# Side-chain replacements in a minibinder against a GatB/YqeY domain-containing protein

The target was a GatB/YqeY domain-containing protein from the Terrabacteria group.

Target sequence: MLIDEIKKANMLALKNKDTDARAALSVVINKYMISSVEKRAKGQESTDEDVISILQKSLKELEEEKVMYEKANNEERVSSLDKQIASVKSFLPQMLSEEEIKNIILTLEDKSIKVVMAHFKSNYAGKVDMSLVSKVLRSL

Starting binder sequence: NKRVINEIPLLADFEQVILSYLNDTIKEYSSKDSEAYKKILEYAKRRRKMYTKQFKDVYRKLYKMLQ

Co-folded model of the target and the binder:
Amino acid sequence: MLIDEIKKANMLALKNKDTDARAALSVVINKYMISSVEKRAKGQESTDEDVISILQKSLKELEEEKVMYEKANNEERVSSLDKQIASVKSFLPQMLSEEEIKNIILTLEDKSIKVVMAHFKSNYAGKVDMSLVSKVLRSL
Amino acid sequence: NKRVINEIPLLADFEQVILSYLNDTIKEYSSKDSEAYKKILEYAKRRRKMYTKQFKDVYRKLYKMLQ
């Protein structure tokens, strides 16, 4: 599971005295443990999709915190938060970029919305933001 | 229950990491009096309060699972 990779990286950060990765990944693992306890109370088990959602929420929180330190001109904390953001991002699946989406659409003979959306749902599930596919298609 | 017994020490470790970071931020910004620094202090205090409540709630749920 993805959470086991994150736990391994957190232990490695501790051994390497990487306080930035240690802080960021500890927050992620904590959110996971809270979510896992709540799901087990309902007779459910956590999934990699739950972990991805937690990573995305943590990333949003770190980016908001970074803005605050930028406004305070605290370069040391901004640098620390950039390292924390990179650590969290490293566990997120690679999503298709606008350029990659555009290039794929341009290979399709039928560029109607229905065909394009079905193509991406069938061939790129979990690797693409379907709202972005729609946006790119409209811009062509 | 071995799963729950193993989770409690891990949660305590993560609590220490998170709260230590926030306490250091609060200490650093308590002596600053610019408006930007006051916002950082308020944010860090709000986050500390939130995490303290979350840890308490999670411990309560884990101990309930042992019963």

All structures and effects on binding described here were predicted rather than measured, and may be mistaken.

## E7Q

Replacing E7 in the binder's first helix with glutamine lowered predicted affinity. The glutamate had rested against target M33 and formed a salt bridge with target R40. The variant could not be placed reliably on the target, so loss of the charge pair was only a plausible explanation.

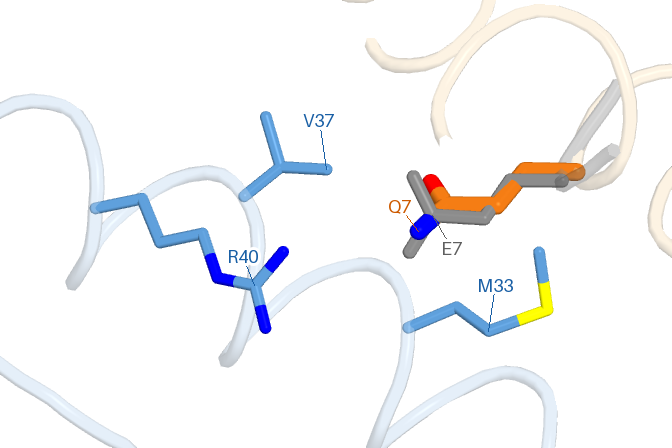
E7Q is shown with target M33, V37 and R40, with the old side chain in gray, the new one in orange and target residues in blue. In every panel, a dashed line is a polar contact in that particular model; the text counts only contacts that most of the models share.

## V58L

In the second helix, V58L gave much higher predicted affinity and became the baseline. Valine had contacted target I34, whereas the longer leucine also reached target V37, probably covering this hydrophobic surface more fully. Contacts shifted elsewhere too: binder Y21 gained packing against target A23 and lost its hydrogen bond to target E65.

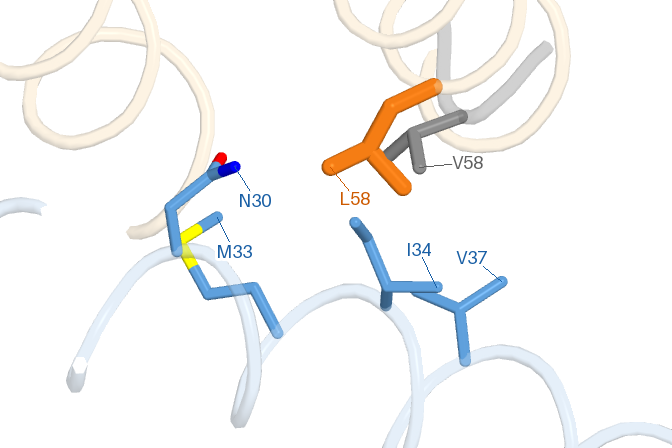
V58L is shown with target N30, M33, I34 and V37.

## R47K

The second-helix replacement R47K was predicted to be tolerated, with no clear gain, and was not kept. Arginine had formed a salt bridge with target E61, which lysine only grazed. A long, positive side chain nearby may have sufficed without close pairing.

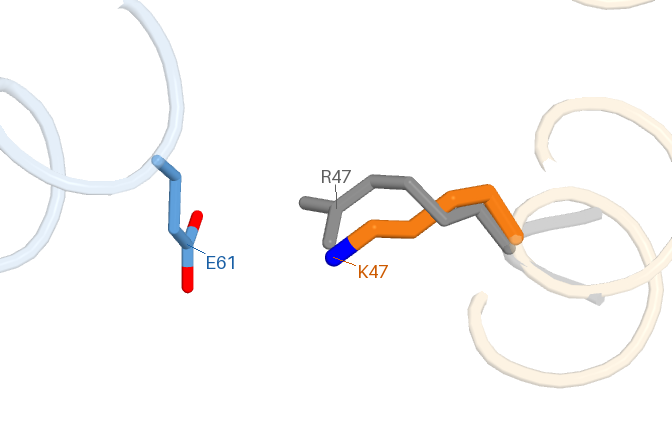
R47K is shown with target E61.

## K61L

Predicted affinity was much lower with K61L, late in the second helix. Both side chains lay against target V37, so the local contact did not explain the result. Distant losses may have contributed, including the hydrogen bonds from binder R3 to target S36 and from binder Y21 to target Q84.

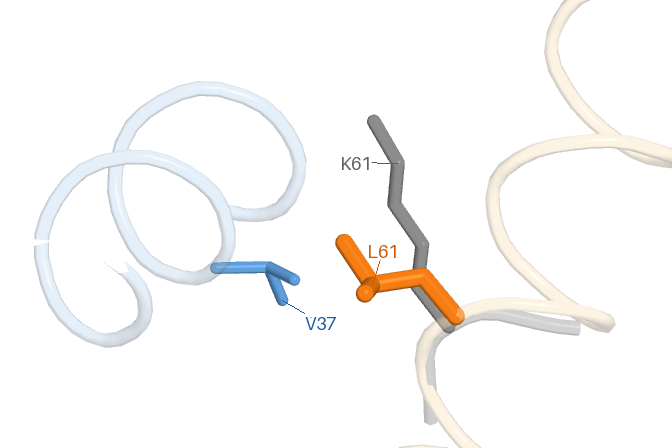
K61L is shown with target V37.

## L58N

The L58N variant had lower predicted affinity than the baseline. Asparagine still touched target I34 but no longer reached V37, and its polar amide was presumably a poorer partner for these hydrocarbon side chains.

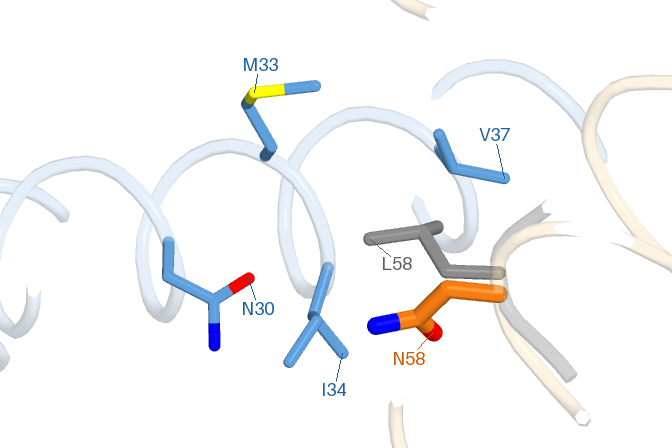
L58N is shown with target N30, M33, I34 and V37.

## T25Y

T25Y, in the first helix, was predicted to be severely damaging. Threonine had both packed against target R77 and hydrogen-bonded to it. Tyrosine retained the packing and reached target Y69 but lost the hydrogen bond, suggesting that a small polar group suited this site better than a bulky ring.

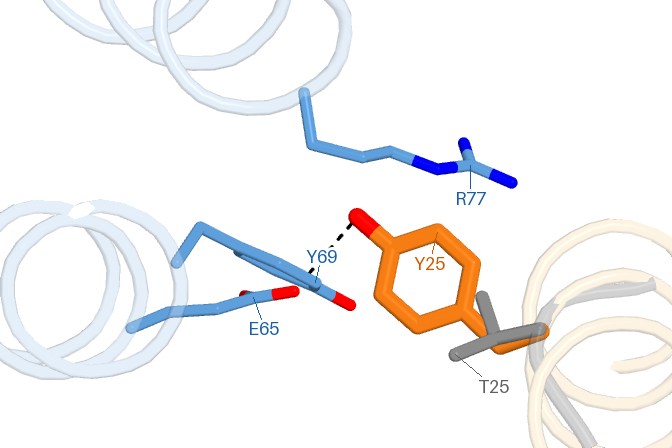
T25Y is shown with target E65, Y69 and R77.

## M65D

Near the binder's C-terminus, M65D lowered predicted affinity sharply. Methionine had lain against target R40, whereas aspartate scarcely met it despite its complementary charge. The shorter side chain apparently gave up packing without gaining a salt bridge.

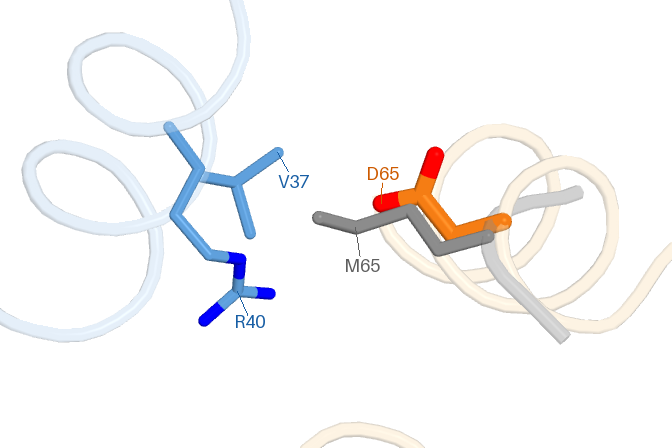
M65D is shown with target V37 and R40.

## I18L

The first-helix replacement I18L was predicted to be damaging. Leucine contacted target S26, V27 and N30, just as isoleucine had. Its different branching may have disturbed its neighbours, since binder F14 lost contact with target N30 and binder Y21 with target A23.

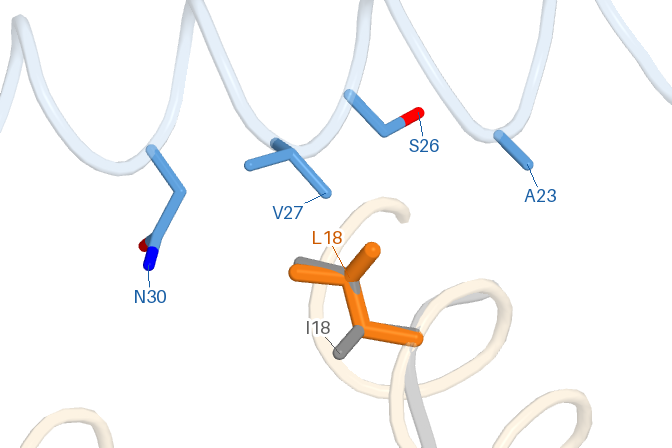
I18L is shown with target A23, S26, V27 and N30.

## Y37L

With Y37L, early in the second helix, predicted affinity was far lower. Tyrosine had rested on target A72. Its broad ring may have offered a fit that leucine could not, but the variant had no dependable modelled position from which to judge.

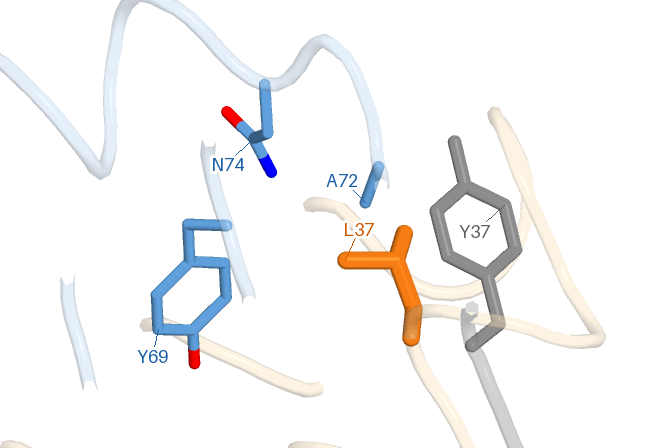
Y37L is shown with target Y69, A72 and N74.

## E7S

E7S was predicted to be highly damaging. Serine lost the salt bridge to target R40 and only brushed target M33, while binder R3 lost contact with target S36 and R40. Together with E7Q, this suggested that both the charge and the length of glutamate mattered.

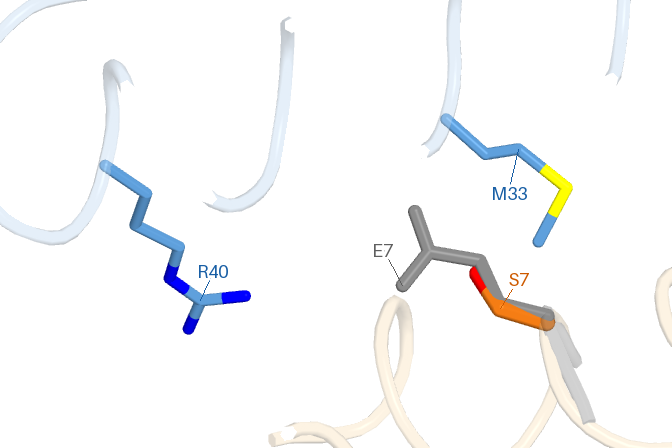
E7S is shown with target M33 and R40.

## F55A

Predicted affinity was essentially unchanged by F55A in the second helix, and the baseline kept phenylalanine. The ring had touched target N30, whereas alanine made no persistent contact. Binder L10 gained packing against target K7 and M33 while binder F14 lost I29 and M33 of the target, so gains and losses may have balanced.

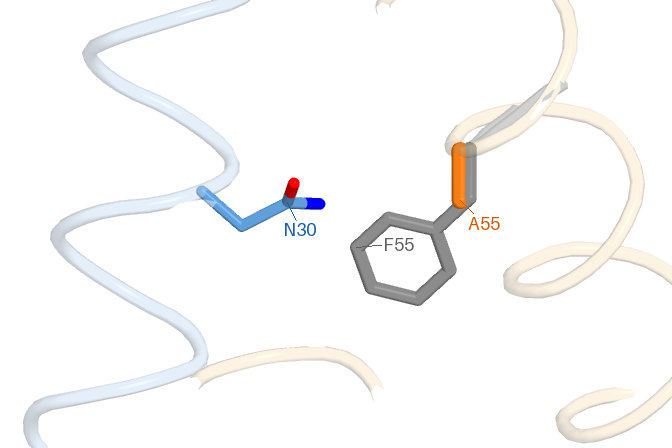
F55A is shown with target N30.

## D13M

In the first helix, D13M led to lower predicted affinity. The salt bridge between aspartate and target R22 gave way to simple packing, probably an inadequate substitute for a polar interaction with the arginine's charged end.

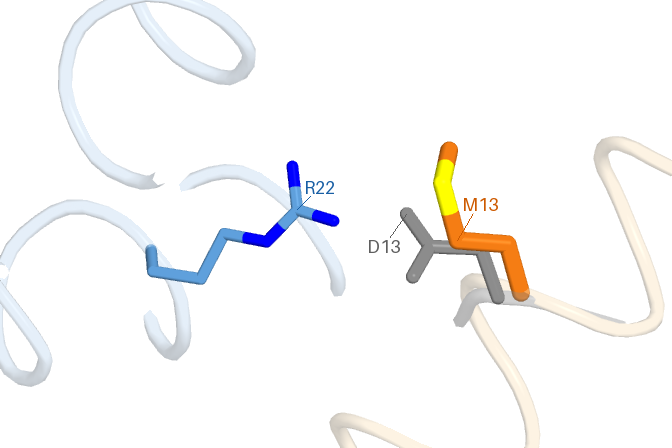
D13M is shown with target R22.

## D13Q

At the same position, D13Q was predicted to be tolerated, though it did not displace the baseline. Glutamine exchanged the salt bridge for a hydrogen bond to target R22. Read alongside D13M, this implied that the arginine needed a polar partner, but not necessarily a charged one.

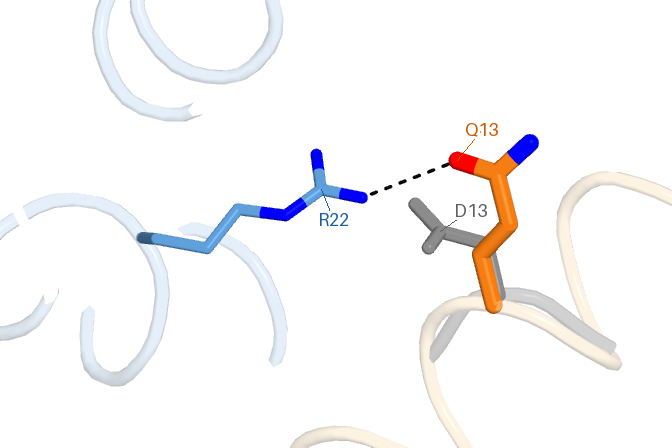
D13Q is shown with target R22.

## R47N

Much lower predicted affinity followed the R47N replacement. No trustworthy arrangement of the complex emerged, leaving the new contacts unknown. Unlike arginine and lysine, asparagine is short and neutral, and may have offered too little attraction to target E61.

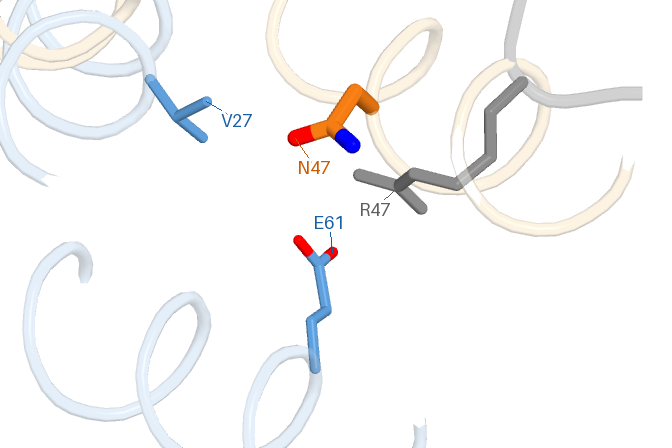
R47N is shown with target V27 and E61, with the variant superimposed on the baseline's pose.

## F14V

F14V, in the first helix, was predicted to be strongly advantageous and joined V58L in the baseline. Valine kept the contacts with target S26, I29 and N30 but gave up M33. Meanwhile binder L10, a helical turn away, gained packing against target K7, I29 and M33. Removing the large ring may have let this stretch of helix settle more snugly.

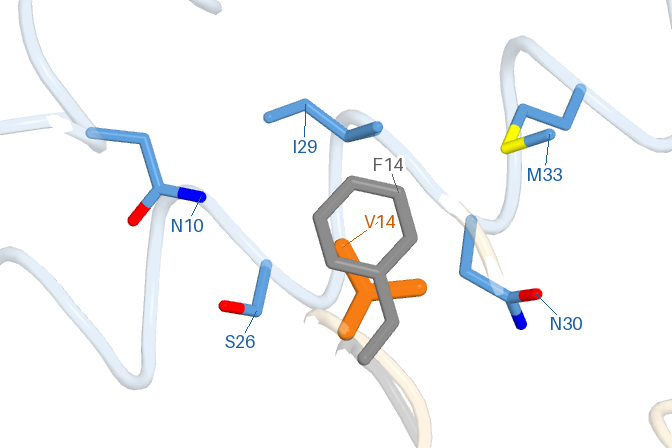
F14V is shown with target N10, S26, I29, N30 and M33.

## L58K

Against the new baseline, L58K gave far lower predicted affinity. Leucine had by then been lying against target M33, I34 and V37, and lysine traded this packing for a hydrogen bond to target N30. As with asparagine, a polar end group seemed ill suited to the hydrophobic patch.

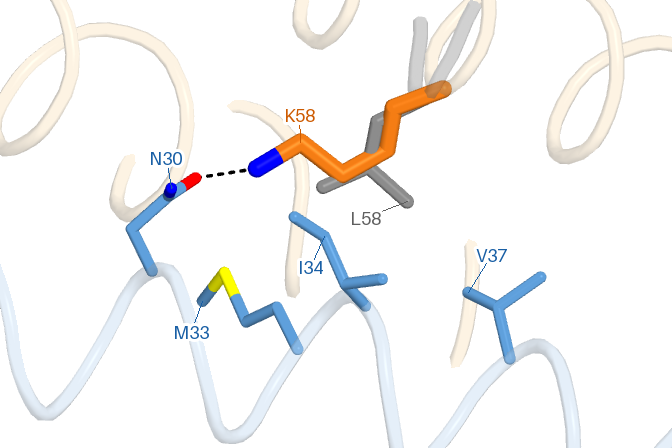
L58K is shown with target N30, M33, I34 and V37.

## The design carrying F14V and V58L

The best design overall combined F14V and V58L. Its predicted affinity was much higher than that of the starting binder, and its interface was modelled with confidence.

Final binder sequence: NKRVINEIPLLADVEQVILSYLNDTIKEYSSKDSEAYKKILEYAKRRRKMYTKQFKDLYRKLYKMLQ

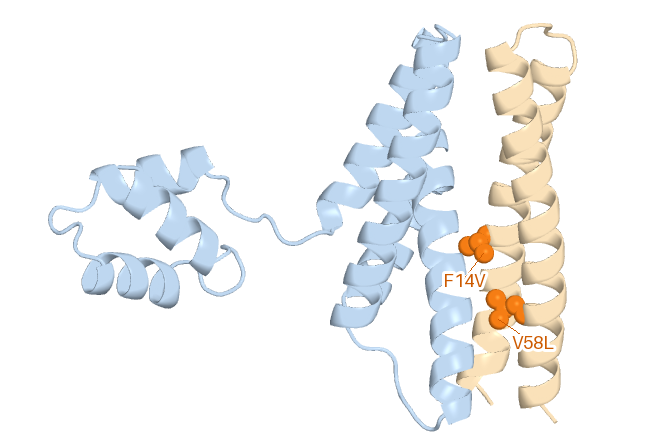
The whole final complex is shown with the target in pale blue, the binder in pale orange and the side chains changed by F14V and V58L as orange spheres.

At the centre of the interface, the predictions favored aliphatic binder residues of closely matched size and shape. Leucine was preferred at position 58, facing target M33, I34 and V37, over valine, asparagine or lysine. Along the target stretch from S26 to N30, the β-branched binder residues V14 and I18 were preferred to phenylalanine and leucine, respectively.

Around this core, the predictions favored polar partners for the target's charged residues: glutamate at binder position 7 for R40, aspartate or glutamine at 13 for R22, threonine at 25 for R77, and arginine or lysine at 47 for E61. They also favored retaining binder Y37, K61 and M65, for less certain reasons; M65 was not among the final design's contacts. The ring of binder F55 appeared dispensable.

The binder changes to avoid, on these predictions, were polar residues at 58, neutral ones at 7 or 47, bulky rings at 14 or 25, a nonpolar residue at 13, leucine at 18, 37 or 61, and aspartate at 65.